# Designing an antibody Fv against isomaltosyltransferase

The target was isomaltosyltransferase (ctsY) from Sporosarcina globispora.

Target sequence: VEYEAEFGVQSGVSTNTNHAGYTGTGFVDGFETLGDNVAFDVSVKAAGTYTMKVRYSSGAGNGSRAIYVNNTKVTDLALPQTTSWDTWGTATFSVSLSTGLNTVKVSYDGTSSLGINFDNIAIV

Starting Fv: VH: QVQLQESGPGLVKPSETLSLTCTVSGFSISSYYVHWVRQAPGKGLEWLGVIWSSGRTDYNTPFTSRLTISVDTSKNQFSLKLSSVTAADTAVYYCAREWYGYSYGPFDYWGQGTLVTVSS VL: EIVLTQSPDFQSVTPKEKVTITCRASQSIGSNIHWYQQKPDQSPKLLIKRASKSISGIPSRFSGSGSGTDFTLTINSLEAEDAATYYCHQSYKWPLTFGQGTKLEIK

Backbone model:
């Protein structure tokens, strides 16, 4: 299931369309202040380990974003440099989710780096 | 302290190559982009171009055949070369930093600028 | 190329008055407009980003509004130190472009 960043709950960030190749109606940029994030309500039928995929662009260099599940930080996700801001990468990691509703955040916190353009997440 | 400082010859002869350096400090050049902008005396601002971390450059259309922007990351220096100059290239040349967190975005810090006069 | 047209080119203004400067884009650019102040013999200074977002250290009398093609910079109570040239700048699409500038003078 894909969750478009522009339809997540945005805090301190904004939707933009000034680069090509995003899915849906845009992407999110403007991660510049600690705590800036996009949040998603992710519902799963069974507790377990899921694969989370983050689609992003990081044209300035190797970036990173913190991932929170239910207000607990679960990783600092590496977002390797993309060839350009119009080129999109996918970062993949395992995430533990509880039965039912989980709040998943892609956040800029004290260990995060660089500006990135955030397109979507997928839980599989 | 974020700082950008342009340097280079203030006088260049017609048909020769204008060559400038922008030395930066207070931020990592792997994390931000530095653009070049110029301003002819009494005129407005004109964007010249940028070099991306991949080594790709984006140049404003009138300059695509004459402009070279490069970076030396070990020296925290950006360079601009503009070939075949004419009097129309007389301007104050600025380097400017693109605001953190954006791909194309605003320019939050600017150098003081350096005037280059093209005259025989 | 996206053309930015500012209005007016020049305005003589009295301190404490409200001043508005407009910028019109030749196509929709969302909120990808930024405003700069440039005083004589100085480099430009960022005042407003993304149409309406404030910049730390910039007096609150400066504000921006608009989206799409029509944007406004407002100075709510002009001070003598605000005499300068003001530029809008779009970051929506290559090549990046600036408006032609609006010069404000006191009196």
């Amino acid at each position: 299931v894909e969750y478009e960043a522009e339809f997540g709950v945005q805090s301190g960030v904004s939707t933009n369309t000034n680069h090509a190749g995003y899915t849906g109606t845009g992407f999110v940029d403007g991660f510049e202040t600690l705590g800036d994030n996009v949040a998603f309500d992710v519902s799963v039928k069974a507790a377990g380990t899921y694969t989370m995929k983050v689609r992003y662009s990081s044209g300035a260099g190797n970036g990173s974003r913190a991932i929170y599940v239910n207000n607990t930080k679960v990783t600092d996700l590496a977002l390797p440099q993309t060839t350009s801001w119009d080129t999109w990468g996918t970062a993949t990691f395992s995430v533990s989710l509880s039965t039912g509703l989980n709040t998943v955040k892609v956040s800029y916190d004290g260990t995060s780096s660089l500006g990135i353009n955030f397109d979507n997440i997928a839980i599989v | 302290q974020v700082q950008l400082q342009e340097s280079g010859p203030g006088l260049v002869k017609p048909s020769e190559t204008l060559s400038l350096t922008c030395t930066v400090s207070g931020f990592s050049i792997s994390s931000y982009y530095v653009h070049w902008v110029r301003q002819a005396p009494g005129k407005g601002l004109e964007w010249l171009g940028v070099i991306w971390s991949s080594g790709r450059t984006d140049y404003n259309t009138p300059f695509t055949s004459r402009l070279t922007i490069s970076v030396d990351t070990s020296k925290n220096q950006f360079s601009l070369k503009l070939s075949s100059v004419t009097a129309a290239d007389t301007a104050v040349y600025y380097c400017a930093r693109e605001w953190y967190g954006y791909s194309y975005g605003p320019f939050d810090y600017w150098g003081q600028g350096t005037l280059v006069t093209v005259s025989s | 190329e996206i053309v930015l047209t500012q209005s007016p080119d020049f305005q003589s203004v009295t301190p404490k008055e409200k001043v508005t400067i407009t910028c019109r884009a030749s196509q929709s650019i969302g909120s990808n407009i930024h405003w700069y102040q440039q005083k004589p013999d100085q480099s430009p200074k960022l005042l407003i980003k993304r149409a309406s977002k404030s910049i730390s250290g910039i007096p609150s009398r400066f504000s921006g509004s608009g989206s799409g093609t029509d944007f406004t910079l407002t100075i709510n109570s002009l001070e003598a130190e605000d005499a300068a040239t003001y530029y809008c700048h779009q970051s929506y699409k290559w090549p990046l472009t600036f408006g032609q500038g609006t010069k404000l003078e006191i009196k």

All structures and effects on binding here were computed predictions, not measurements.

## Trial 1: H:Y102N

The first change, H:Y102N, replaced a CDR-H3 tyrosine that lay against the target's Asp29 and Gly30 and hydrogen-bonded to Glu32. (H: and L: mark the binder's heavy and light chains, target residues have no prefix, and numbering is sequential along each chain.)

The prediction was for a probably poorer binder, so the starting design remained the incumbent. The pose shifted, and H:Asn102 reached Trp85, Gly115, Ile116 and Asn117. The light chain gained bonds, but H:Trp99 lost its bond to Glu32 and H:Gly101 its bond to Gly30. The tyrosine ring may have held the loop in register.

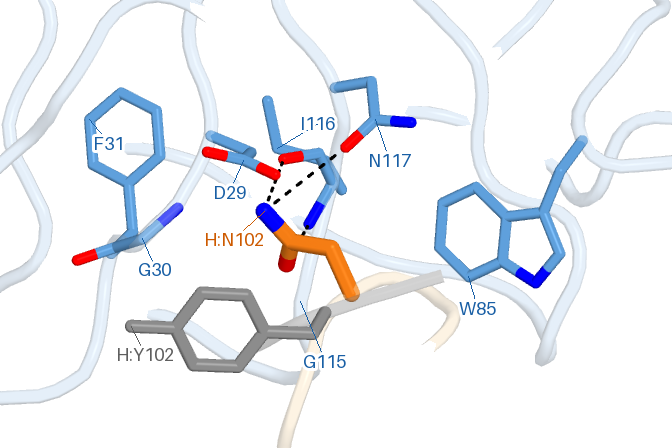
H:Y102N near Asp29, Trp85 and Asn117, with the old side chain gray, the new one orange and target residues blue. Only one of the repeated predictions is pictured each time, with dashes for its possible hydrogen bonds; the description keeps to bonds found in a majority of the models.

## Trial 2: L:K53Q

L:K53Q removed the charge from a CDR-L2 lysine that only grazed Ser14. The variant was predicted to gain a little affinity and became the incumbent. L:Gln53 made no lasting contact with the target, so the contacts did not explain the gain.

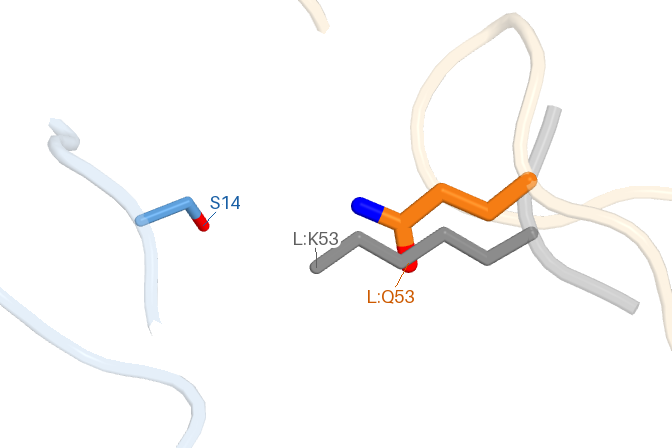
L:K53Q beside the target's Ser14.

## Trial 3: H:S30T, H:S53T and H:S54E

Three serines changed together. H:Ser30 had brushed Leu114, while H:Ser53 and H:Ser54 in CDR-H2 had made backbone hydrogen bonds with Ala60. H:Ser54 had also bonded to Gln81.

The changes were expected to leave the Fv slightly less able to bind and were dropped. H:Thr53 added a bond to the Ala60 backbone. H:Glu54 still bonded to Gln81 but let go of Ala60, which may have outweighed that addition.

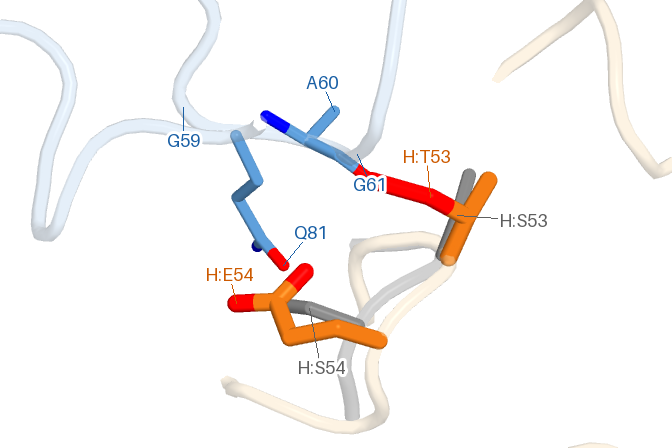
H:S54E and H:S53T near Ala60 and Gln81.

## Trial 4: H:S54Q, H:Y102T and L:R50N

This trial altered three loops. H:Ser54 had bonded to Ala60 and Gln81, and H:Tyr102 had rested on Gly30 and Glu32. L:Arg50 in CDR-L2 had bonded to Ser14 and formed a salt bridge with Asp29.

The result was modelled as a far poorer binder than the incumbent, with no reliable pose. Losing both the ring and the salt bridge plausibly loosened the hold on this acidic patch, though no single change could be blamed.

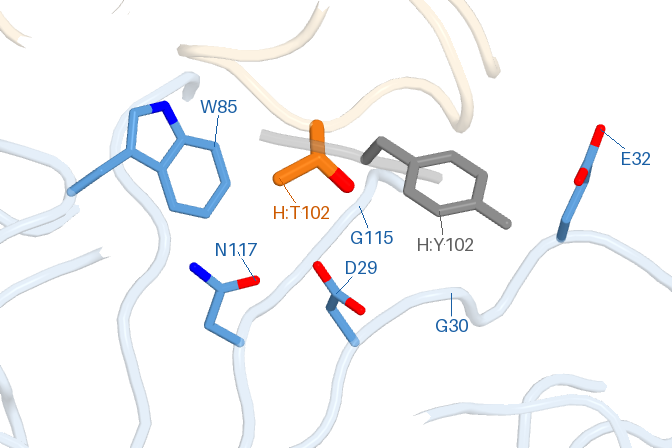
H:Y102T with Asp29, Gly30, Glu32 and Trp85.

## Trial 5: H:S53I, L:R50N and L:S91F

Two serines gave way to bulky hydrophobic residues. The backbone of H:Ser53 had bonded to Ala60, and that of L:Ser91 in CDR-L3 to Asn18. L:R50N again removed the arginine paired with Asp29.

The variant was predicted to lose much of its affinity and was discarded. Its placement was too uncertain to read contacts from, but crowding at the two serine sites was one possible cause.

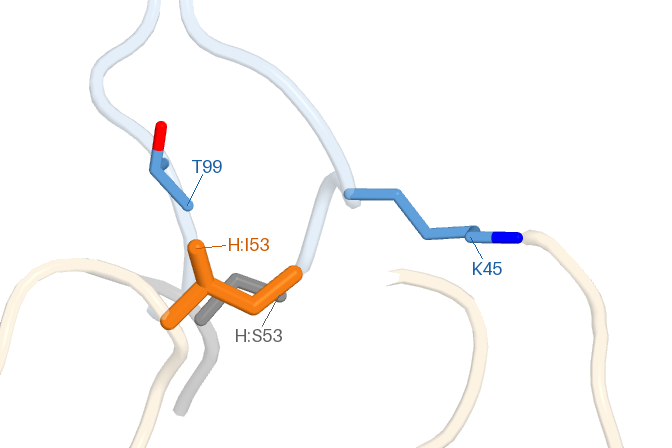
H:S53I with Lys45 and Thr99, the old binder laid onto the new pose.

## Trial 6: H:S30T, H:S53T and H:S103A

The threonines beside Leu114 and Ala60 returned, now with H:S103A in CDR-H3. H:Ser103 had leaned on Trp85 and hydrogen-bonded to Asn18, His19 and Asn117.

The combination was expected to leave the Fv better able to bind, and it became the incumbent. H:Ala103 kept only the Trp85 contact and a backbone bond to His19, while H:Thr53 again added a bond to Ala60. That bond may have helped, as may burying a less polar group beside tryptophan, but neither change was tested alone.

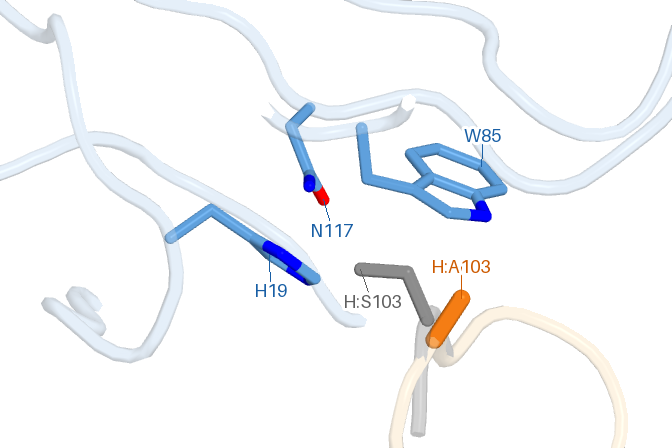
H:S103A among His19, Trp85 and Asn117.

## Trial 7: H:G101A and H:A103S

H:G101A added a methyl group to the glycine whose backbone paired with Gly30, and H:A103S restored serine beside His19 and Trp85. The pair gave a poorer predicted binder, and the incumbent stayed.

H:Ala101 kept the backbone bond and pressed against Gly30 and Glu32. However, H:Trp99 lost its bond to Glu32, and H:Tyr100 its bond to Leu114. The methyl may have nudged a closely fitted loop out of place.

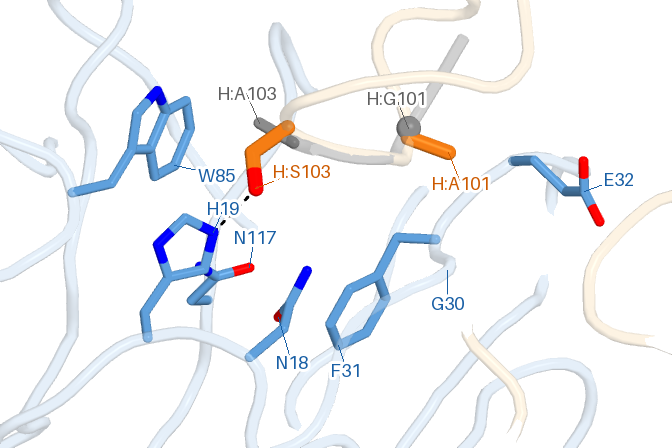
H:G101A and H:A103S with His19, Gly30, Glu32 and Trp85.

## Trial 8: H:S54T and H:A103S

H:S54T put a branched side chain where serine had bonded to Ala60 and Gln81, and H:A103S again replaced the alanine against Trp85. The variant was predicted to lose affinity and was not kept.

H:Thr54 settled against Gln81 but gave up a bond to the Ala60 backbone. H:Ser103 regained bonds to Asn18 and Asn117, while neighbouring H:Tyr104 lost its backbone bonds to Asn18 and His19. The new bonds apparently did not repay the lost ones.

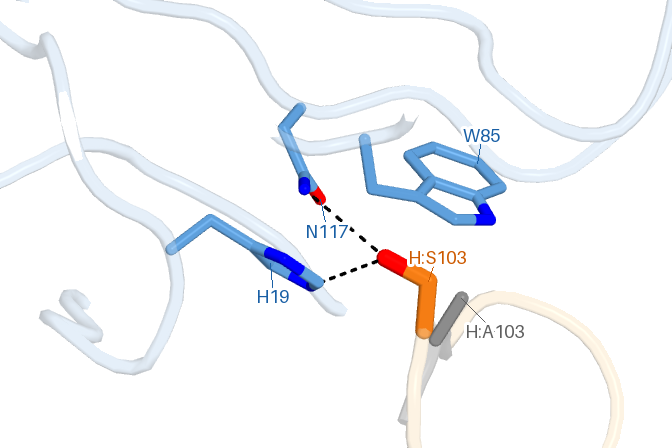
H:A103S beside His19, Trp85 and Asn117.

## Trial 9: H:Y102H, H:Y104N and L:Y92L

Three tyrosines were replaced at once. H:Tyr102 had covered Asp29, Gly30 and Glu32, H:Tyr104 had lain against His19, and L:Tyr92 in CDR-L3 had rested on Asn18.

The changes were expected to leave the Fv far less able to bind and were dropped. No dependable pose emerged. Tyrosine offers a broad face with a polar tip, which suits a polar surface, and the smaller replacements probably could not cover the same ground.

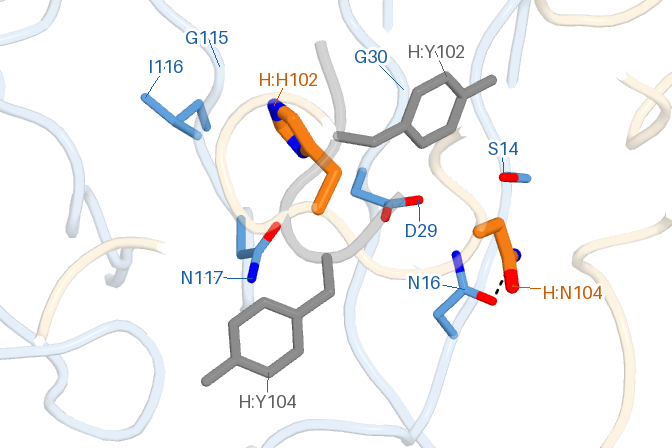
H:Y102H and H:Y104N with Asn16, Asp29, Gly30 and Asn117.

## Trial 10: H:A103S and H:G105A

Both changes fell in CDR-H3, where H:Ala103 had touched His19 and Trp85 and H:Gly105 had made no stable target contact. The variant was modelled as a much poorer binder, without a settled pose, and was discarded. Glycine allows backbone shapes that alanine resists, so the loop may have needed it to turn.

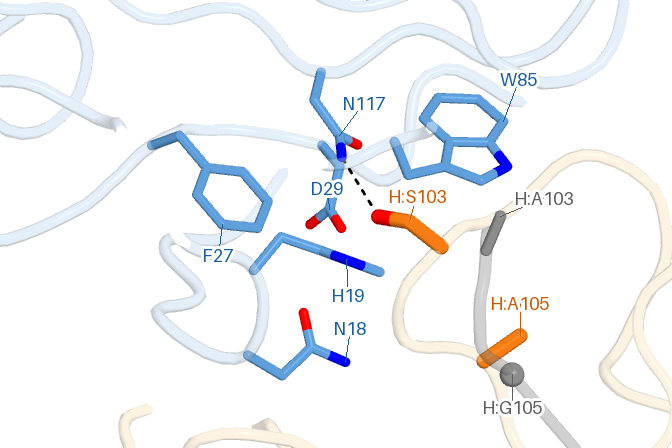
H:A103S and H:G105A with Asn18, His19, Asp29 and Trp85.

## Trial 11: H:A103S and L:W94Y

The same swap beside Trp85 was paired with L:W94Y, at a CDR-L3 tryptophan that had no regular partner on the target. A large loss of affinity was predicted, and the incumbent stood. The Fv could not be placed with confidence, and the earlier contacts offered no explanation for so steep a drop.

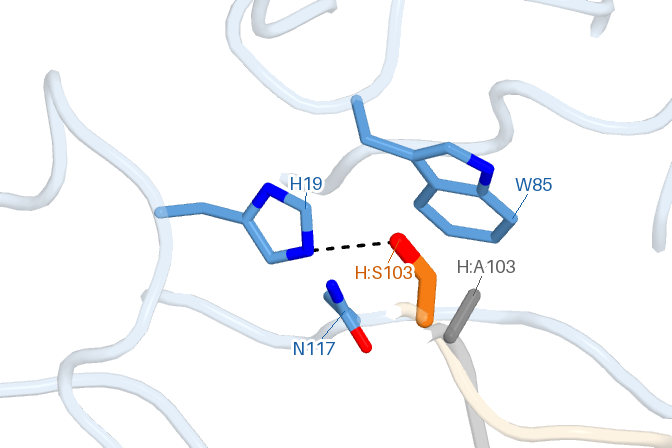
H:A103S shown with His19, Trp85 and Asn117.

## Trial 12: H:A103S, L:I33L, L:K93N and L:W94R

Here H:A103S, beside His19 and Trp85, came with changes to L:Ile33 in CDR-L1 and to L:Lys93 and L:Trp94 in CDR-L3. None of those three had touched the target consistently.

The set was expected to leave the Fv better able to bind and became the incumbent. H:Ser103 added bonds to Asn18 and His19, while the new light-chain residues stayed out of steady contact. Because the serine had also appeared in losing variants, an indirect light-chain effect on loop shape seemed plausible.

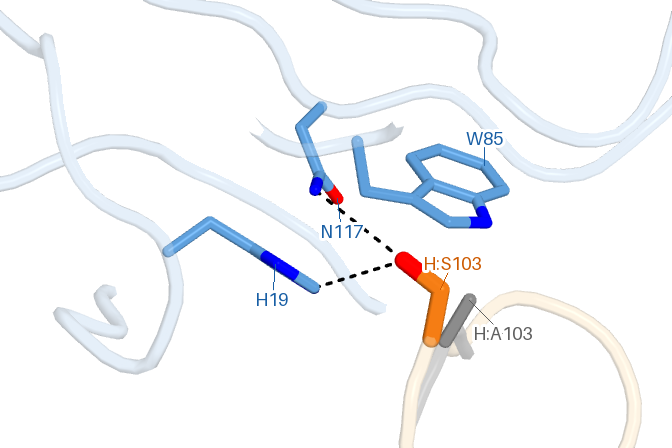
H:A103S next to His19, Trp85 and Asn117.

## Trial 13: H:S103Y, L:N32Y and L:Y92L

Tyrosines replaced H:Ser103, which had sat by His19 and Trp85, and L:Asn32 in CDR-L1, which had bonded to Asn16 and touched Asn18. L:Y92L removed the ring lying on Asn18.

The prediction was for a far poorer binder, with no trustworthy pose, and nothing was kept. A site that had accepted serine and alanine may have lacked room for tyrosine, though either light-chain change could also have done harm.

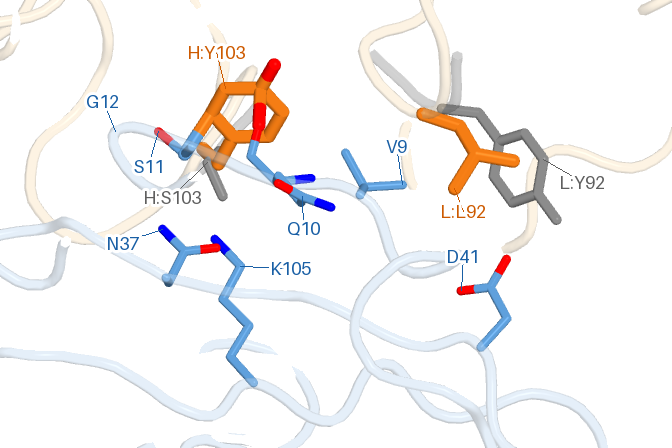
H:S103Y and L:Y92L with Gln10, Ser11, Asn37 and Asp41, the old binder laid onto the new pose.

## Trial 14: H:V34M and L:N93S

Neither H:Val34 in CDR-H1 nor L:Asn93 in CDR-L3 had held a steady contact with the target. The variant was predicted to lose affinity and was set aside.

The replacements made no lasting contacts either. Elsewhere, some packing was gained, but H:Ser103 lost its backbone bond to His19 and L:Arg50 its bond to Ser14. The longer methionine may have shifted the loops from beneath.

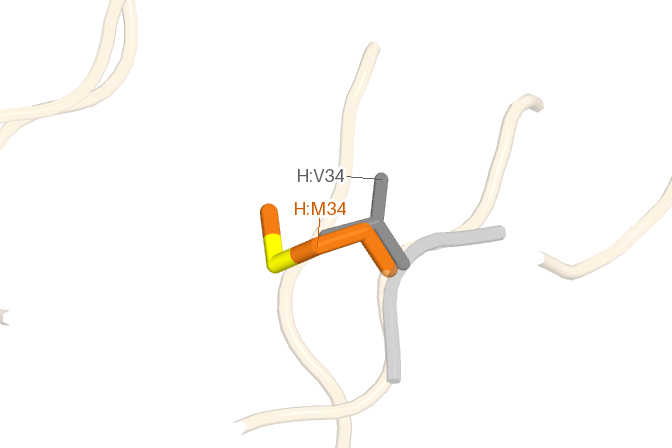
H:V34M, with no target residue close enough to be drawn.

## Trial 15: H:R56Q, H:E98Q, L:N32E and L:N93R

Each of these changes altered a charge. H:Arg56 in CDR-H2 had bonded to the Gly59 backbone, and L:Asn32 had engaged Asn16 and Asn18. H:Glu98 and L:Asn93 had no stable target partners.

Together they were expected to leave the Fv better able to bind, and all were kept. H:Gln56 bonded to Gln81, L:Arg93 brushed Thr17 and Asn18, and L:Tyr92 gained a backbone bond to Asn18 as L:Ser91 lost one. L:Glu32 retained the Asn16 bond but sat near the like-charged Asp29, which lost its salt bridge to L:Arg50. The new polar contacts may have outweighed that cost, though no change could be credited alone.

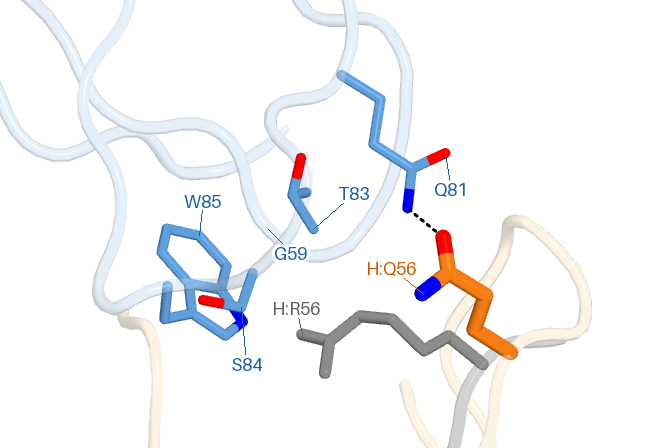
H:R56Q with Gly59, Gln81 and Trp85.

## The resulting design

The design from trial 15 was the best overall, predicted to bind far better than the start and with a confidently modelled interface. Relative to the start, it carried H:S30T, H:S53T, H:R56Q, H:E98Q, L:N32E, L:I33L, L:K53Q, L:K93R and L:W94R.

Final Fv: VH: QVQLQESGPGLVKPSETLSLTCTVSGFSITSYYVHWVRQAPGKGLEWLGVIWTSGQTDYNTPFTSRLTISVDTSKNQFSLKLSSVTAADTAVYYCARQWYGYSYGPFDYWGQGTLVTVSS VL: EIVLTQSPDFQSVTPKEKVTITCRASQSIGSELHWYQQKPDQSPKLLIKRASQSISGIPSRFSGSGSGTDFTLTINSLEAEDAATYYCHQSYRRPLTFGQGTKLEIK

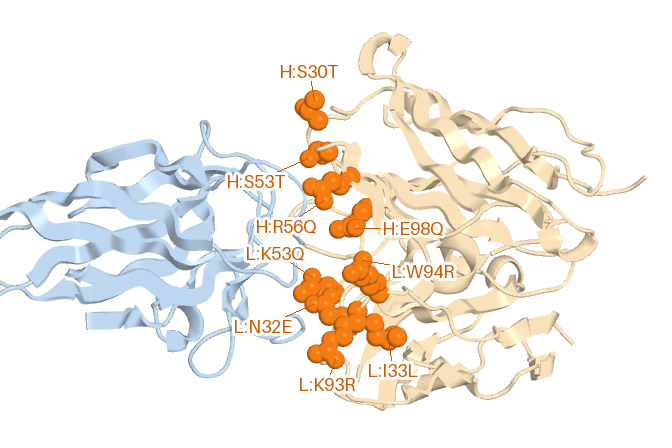
The final complex, with the target pale blue, the binder pale orange and side chains that differ from the start as orange spheres.

## What this target wanted from a binder

The predictions favored a CDR-H3 that mixed aromatic and small residues. H:Trp99 and H:Tyr102 hydrogen-bonded to Glu32, H:Tyr100 engaged Tyr108 and Leu114, and H:Tyr104 lay on His19. Between the rings, the better designs kept H:Gly101 against Gly30, retained H:Gly105, and placed serine or alanine at H:103 beside Trp85.

In CDR-H2, they favored small hydroxyl residues, H:Thr53 and H:Ser54, along the Ala60 backbone, with H:Gln56 reaching Gln81. H:Tyr33 and H:Trp52 supplied nearby packing but were never varied. The light chain met Asn16 with a polar residue at L:32 and Asn18 with the ring of L:Tyr92.

Predicted binding fell in variants that replaced H:Tyr102 or L:Tyr92, enlarged H:Ser54 or either CDR-H3 glycine, or put bulky residues at H:53, H:103 or L:91. Both variants lacking L:Arg50 also fared badly, although its salt bridge was absent from the best design. Most of these changes came in groups, so they stood as cautions rather than isolated effects.